# Side-chain swaps in a nanobody against a Bacillaceae antibiotic biosynthesis monooxygenase

Target monooxygenase: MITVLFEYKFEKKFLEDFKSRLKKSADPKFNSEPSNIGMNFMQREDEQNYYINLFIKYRSIEEYEERTRFERSQVEWNETWFSNDITHELLSVTIWKDFSPMS

Starting nanobody: EVQLVESGGGVVQPGRSLRLSCAASGFDISAYFMHWVRQAPGKGLEWIGNIYSPNQIKYNPSLKSLVTISRDDSTNTLYLQMNSLRAEDTAIYYCARGLGFDPNNIGGFDYWGKGTLVTVSS

Structure prediction before any mutation:
Amino acid sequence: MITVLFEYKFEKKFLEDFKSRLKKSADPKFNSEPSNIGMNFMQREDEQNYYINLFIKYRSIEEYEERTRFERSQVEWNETWFSNDITHELLSVTIWKDFSPMS
Amino acid sequence: EVQLVESGGGVVQPGRSLRLSCAASGFDISAYFMHWVRQAPGKGLEWIGNIYSPNQIKYNPSLKSLVTISRDDSTNTLYLQMNSLRAEDTAIYYCARGLGFDPNNIGGFDYWGKGTLVTVSS
Repeated sequence: MITVLFEYKFEKKFLEDFKSRLKKSADPKFNSEPSNIGMNFMQREDEQNYYINLFIKYRSIEEYEERTRFERSQVEWNETWFSNDITHELLSVTIWKDFSPMS
Repeated sequence: EVQLVESGGGVVQPGRSLRLSCAASGFDISAYFMHWVRQAPGKGLEWIGNIYSPNQIKYNPSLKSLVTISRDDSTNTLYLQMNSLRAEDTAIYYCARGLGFDPNNIGGFDYWGKGTLVTVSS
């Protein structure tokens, strides 16, 4: 069980553009195995920008990589997230494991 | 096992171009930030740039006009194209895998290649 953290930044005027891309990427045509097993969004802001932390749970690193390959093989996915007209910036991608301080 | 193997280094004349390769195995290159870093003789590490996708590539501003980073996901290979090489570009060139992006914190790179030497000499 792992969590992948995607950190995004964009100017506040582009909030609806970011939401539109999230909605497009949620289309059932992108559903295939391996799939994530959970997703959570958190935000913060400064005067000019929104910052979005997207936490996605996967069963393993291998499933995260397989899912990523599947996504990248699809033209419409790449147009949604990696086109020349994106208005957001991906700041980082980090992999996290649960920490068990009592074990 | 994660491995990164750089190649394409050698002796090259000033003003010439050179393309370096980084063959990755044991992981899928498309799922990570991939970085190029260099170390000139007697100097510290210098970050060259990174790539996450064809449209999400970042460069060290001081090197931006001289380098191009690309990758081929089908061969799991990262590339560094260098143009108009100068003597100060003599260095060991490394590729590295990043789990996060912070240009000021190289501790975010968990795997490194052994490097490939580029010598720019007339």

The site spanned a helical face of the target (Y64, E65, T68, R69, R72), the nearby F82, and a strand running from E89 to I95. The binder's CDR1 lay across helix and strand, while CDR2 gathered around target F82. Numbering is sequential along each chain and follows no antibody scheme.

All structures and binding effects here were computed, not measured. Each candidate was made from the best design so far, called the parent, and compared with it.

## F101Q

The F101Q mutant was predicted to bind about as well as the parent. In CDR3, F101 had only grazed target L91, whereas glutamine hydrogen-bonded to the backbone of target L90 and paired its own backbone with L91. These bonds may merely have repaid the cost of shedding water, and the swap was not kept.

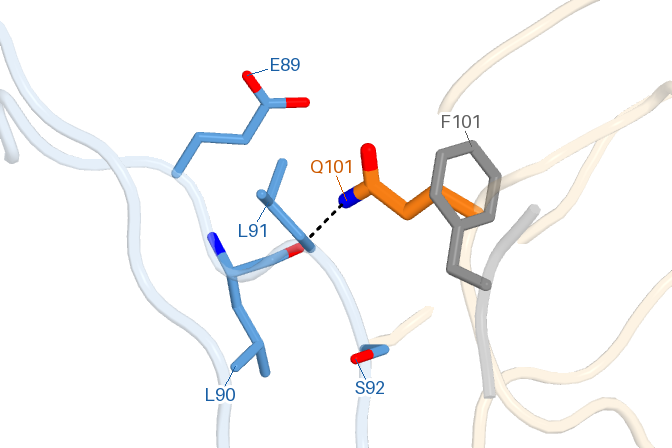
F101Q beside target E89, L90, L91 and S92, with the old side chain gray, the new one orange and the target's residues blue. In every panel, a dashed line is a polar contact in that particular model; the text goes by what most predictions agree on, which may be fewer bonds.

## S53V

In silico, S53V raised affinity for the target. Both side chains at this CDR2 position rested against target F82, but nonpolar valine probably suited the aromatic ring better. Binder Y32 also gained contact with target Y64, and binder Y52 traded its backbone hydrogen bond to target R72 for a side-chain one. This candidate became the parent.

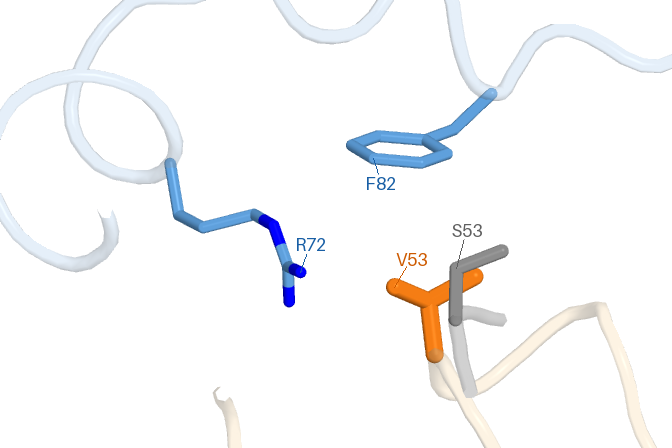
S53V beside target R72 and F82.

## G100F

With G100F, the binder was expected to hold the target more loosely. The CDR3 glycine had brushed target L91 and S92, while phenylalanine found no lasting partner, so G100 stayed.

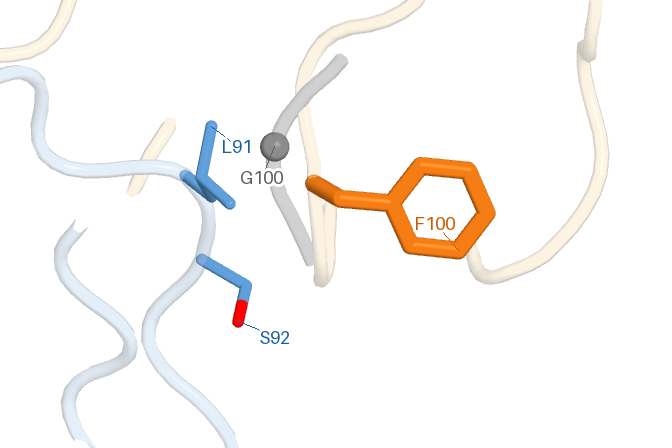
G100F near target L91 and S92.

## Y52L

The modelled interaction suffered greatly with Y52L. In CDR2, Y52 had hydrogen-bonded to target R72 and nestled against F82, L90 and V93. With leucine, the binder could not be placed reliably, so a need for tyrosine's ring and hydroxyl could only be inferred.

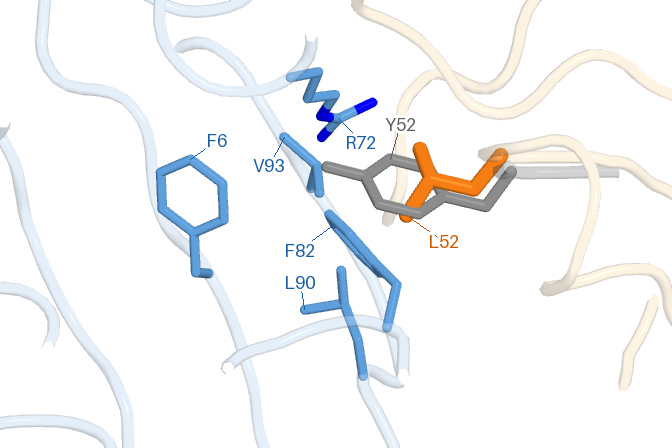
Y52L among target F6, R72, F82, L90 and V93.

## A31V+L99P

The binder was modified through A31V+L99P, and its predicted affinity rose sharply. In CDR1, V31 kept alanine's contacts with target Y64 and T68, lost the backbone hydrogen bond to Y64 and reached E65. Binder D28 stopped resting on E65, though their negative charges now lay close.

In CDR3, P99 preserved leucine's backbone pairing with target V93 and contact with T94. Proline may have stiffened the loop in a useful shape, but this candidate alone could not divide the credit. Both swaps joined S53V in the parent.

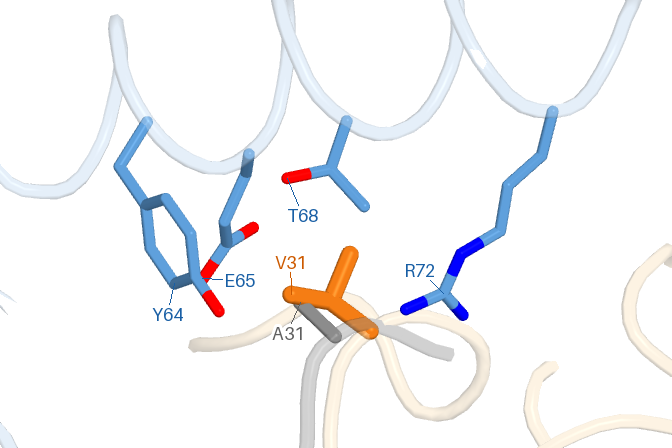
A31V beside target Y64, E65, T68 and R72.

## V31R

Next to the parent, the V31R variant was predicted to bind far worse. Valine had fitted against target Y64, E65 and T68, whereas arginine yielded no trustworthy complex. A long cation was plausibly unwelcome so near target R69 and R72.

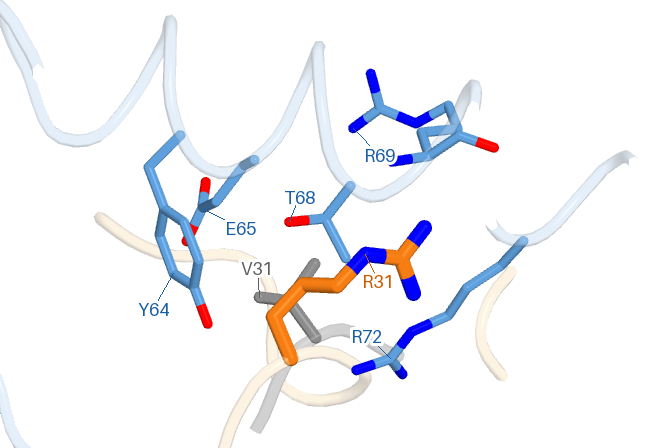
V31R beside target Y64, E65, T68, R69 and R72.

## P99Y

The P99Y mutant was expected to bind less avidly than the parent. Tyrosine retained the backbone bond to target V93 and the contact with T94, although binder K58 lost its salt bridge to target E89. Giving up proline's backbone restraint may also have mattered.

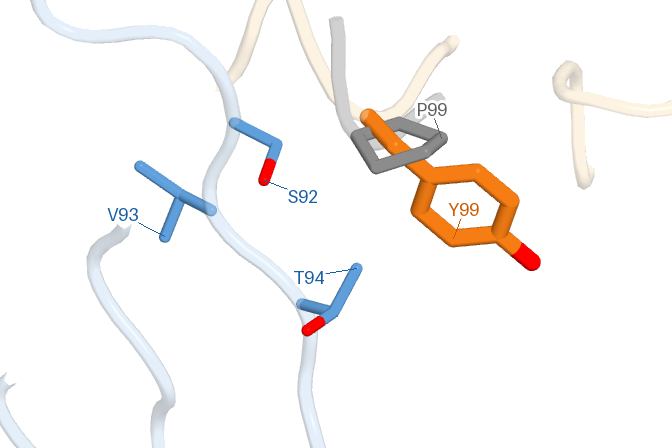
P99Y along target S92, V93 and T94.

## Y32F

In silico, Y32F lowered affinity. Without its hydroxyl, this CDR1 residue lost its hydrogen bond and packing with target E65, keeping I95 and touching I61 instead. Binder P99 also lost its backbone bond to target V93. New helix contacts from binder D28 and V31 apparently did not compensate.

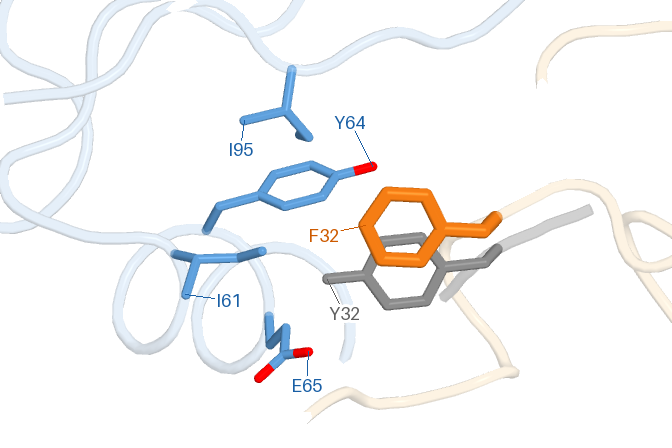
Y32F among target I61, Y64, E65 and I95.

## F27L+F33R

With F27L+F33R, both in CDR1, computed binding was much looser. Position 27 skimmed target E65 before and after. F33 had covered target L90 and V93, but arginine scarcely reached L90, and binder K58 lost its salt bridge. A charge on that hydrophobic patch was the likelier culprit, though neither swap was tried alone.

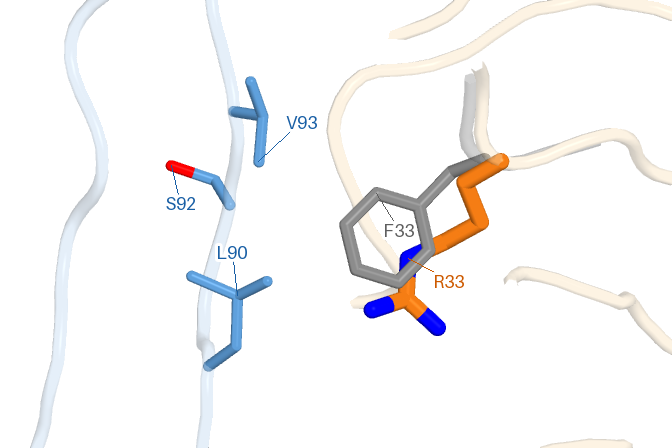
F33R over target L90, S92 and V93.

## Y32E+N55H

The predicted interaction suffered badly with Y32E+N55H. Y32 had engaged target E65 and I95, and N55 in CDR2 had hydrogen-bonded to the backbone of target F82. No dependable binding geometry emerged, so repulsion between binder E32 and target E65 remained a conjecture.

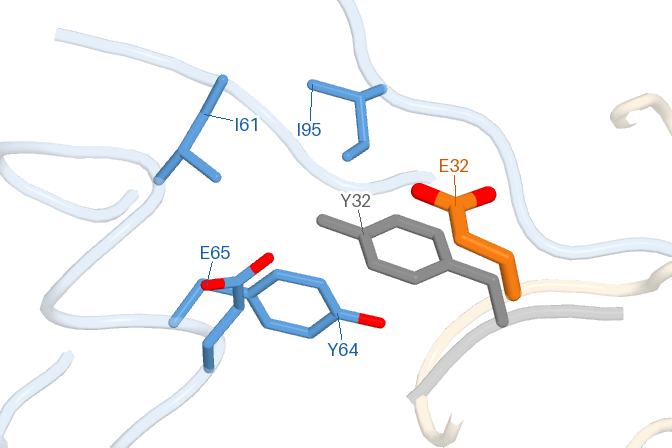
Y32E among target I61, Y64, E65 and I95.

## F33M+K58Y

When the binder took on F33M+K58Y, its computed affinity fell steeply. Methionine kept phenylalanine's contact with target L90 but lost V93. In CDR2, Y58 gave up lysine's salt bridge to target E89 and found nothing steady in return. Either loss could have contributed.

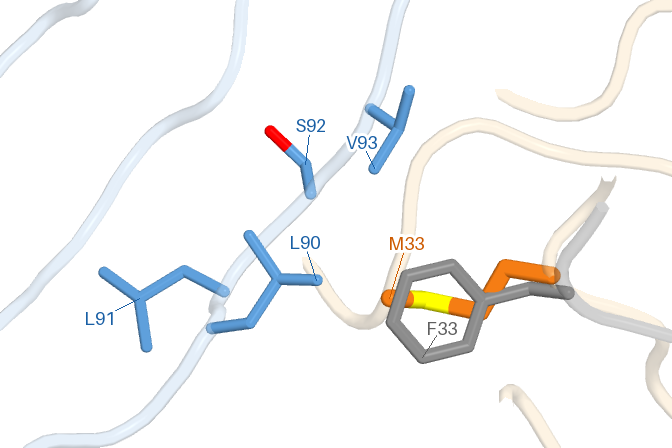
F33M over target L90, L91, S92 and V93.

## P99L

Compared with the parent, the P99L variant bound far worse in the model. Leucine made the same backbone bond to target V93 and contact with T94, so contacts did not explain the drop. Because V31 remained, this reversion isolated a benefit from proline, perhaps that a restrained loop gives up less freedom on binding.

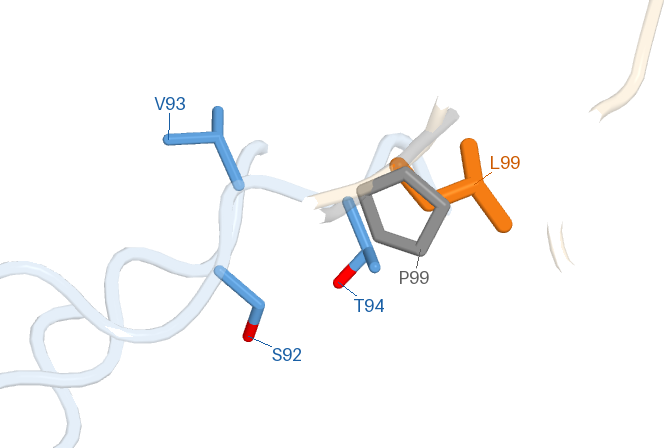
P99L along target S92, V93 and T94.

## G100M

The G100M mutant was predicted to bind much less avidly than the parent. Methionine pressed against target L91, which glycine had only grazed, but binder P99 lost its backbone bond to target V93. As with phenylalanine, the loop may have missed glycine's small size or its unusual backbone angles.

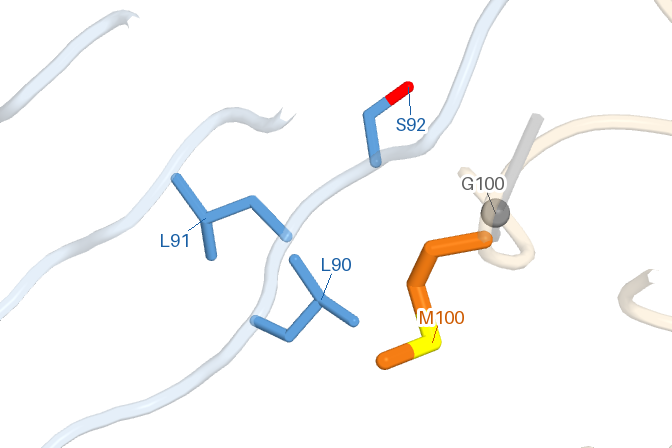
G100M near target L90, L91 and S92.

## V53S+G100F

In silico, V53S+G100F greatly lowered affinity. Serine kept target F82 but lost the contact that valine made with R72 in this parent, while F100 settled against target S92 where glycine had brushed L91. The result agreed with the earlier single swaps, which had favored V53 and G100.

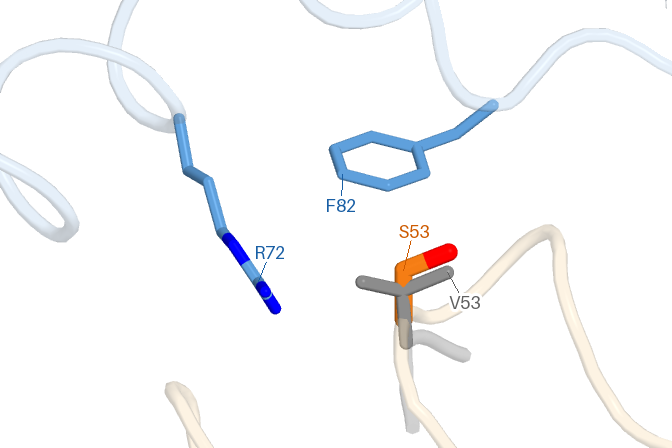
V53S beside target R72 and F82.

## F33I

With F33I, the binder was expected to grip more loosely. Isoleucine still met target L90 and V93 and added S92. Despite gains elsewhere, binder Y32 no longer leaned on target E65, nor binder Y52 and V53 on R72. A branched side chain may have seated the binder differently from a flat ring.

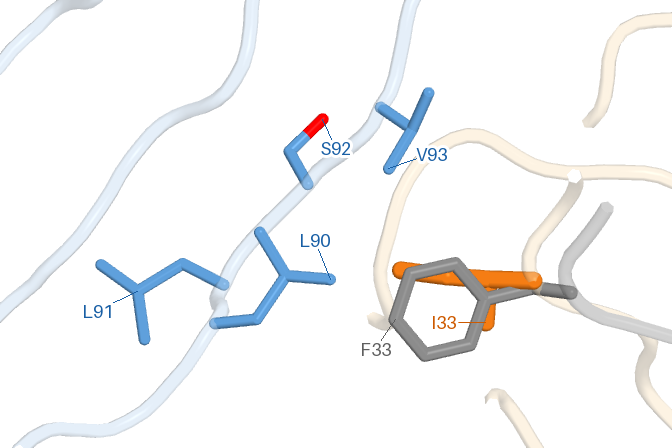
F33I over target L90, L91, S92 and V93.

## Y32R+Y52A

The modelled interaction suffered with Y32R+Y52A. R32 kept target I95 but lost E65 despite their opposite charges, and A52 held none of tyrosine's contacts with target R72, F82, L90 and V93. The contacts did not reveal why this pair cost less than Y52L had on an earlier parent.

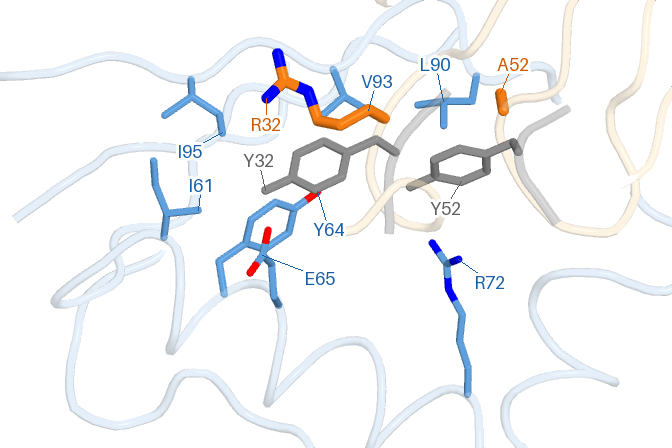
Y32R+Y52A among target Y64, E65, R72, L90, V93 and I95.

## Y32L+P99T

The binder was modified through Y32L+P99T, and its predicted affinity fell sharply. L32 touched target V93 and I95 but lost the hydrogen bond to E65. T99 met target S92 and T94 but lost the backbone pairing with V93. Extra packing apparently could not replace what tyrosine and proline had supplied, though their shares were not separated.

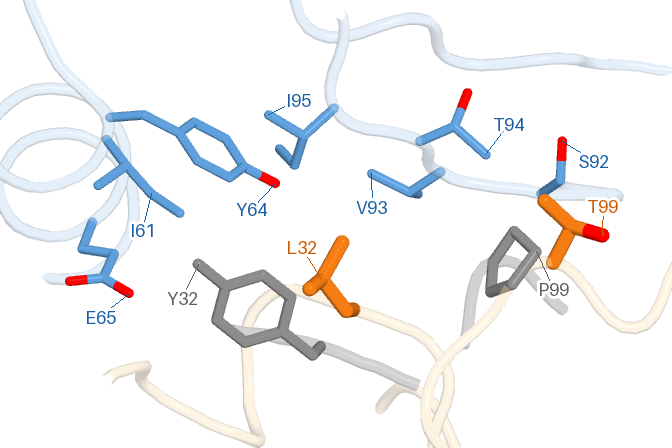
Y32L+P99T among target E65, S92, V93, T94 and I95.

## The best design and what the target favored

The best design carried A31V+S53V+L99P. It was predicted to bind far better than the starting nanobody, and its interface was modelled with confidence.

Final nanobody: EVQLVESGGGVVQPGRSLRLSCAASGFDISVYFMHWVRQAPGKGLEWIGNIYVPNQIKYNPSLKSLVTISRDDSTNTLYLQMNSLRAEDTAIYYCARGPGFDPNNIGGFDYWGKGTLVTVSS

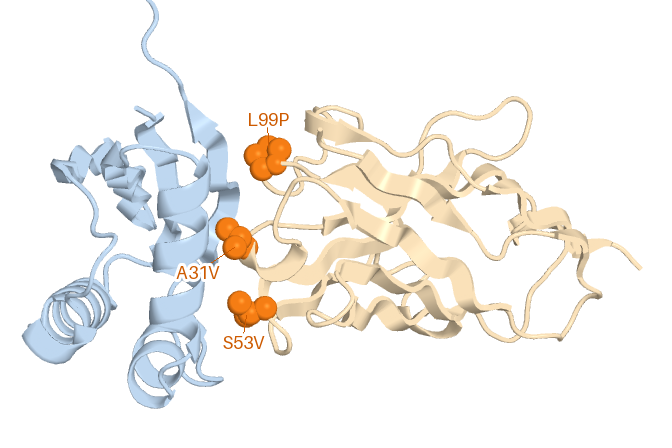
The final complex, with the target pale blue, the binder pale orange and the side chains changed by A31V+S53V+L99P as orange spheres.

The predictions favored an aromatic core on the binder: Y32 offering a hydroxyl to target E65, F33 covering L90 and V93, and Y52 linking R72 to F82, L90 and V93. Around it they favored valine at binder position 53 against target F82, and proline at 99 followed by glycine at 100 along the target strand. A compact V31 fitted the helix, although its own benefit was never isolated.

The best design also kept salt bridges from binder D28 to target R69 and binder K58 to target E89, plus binder N55's bond to the F82 backbone. None of these was probed alone.

The predictions argued against arginine at binder position 31, bulk at 100, and replacing P99 or any core aromatic, even where the replacement added contacts.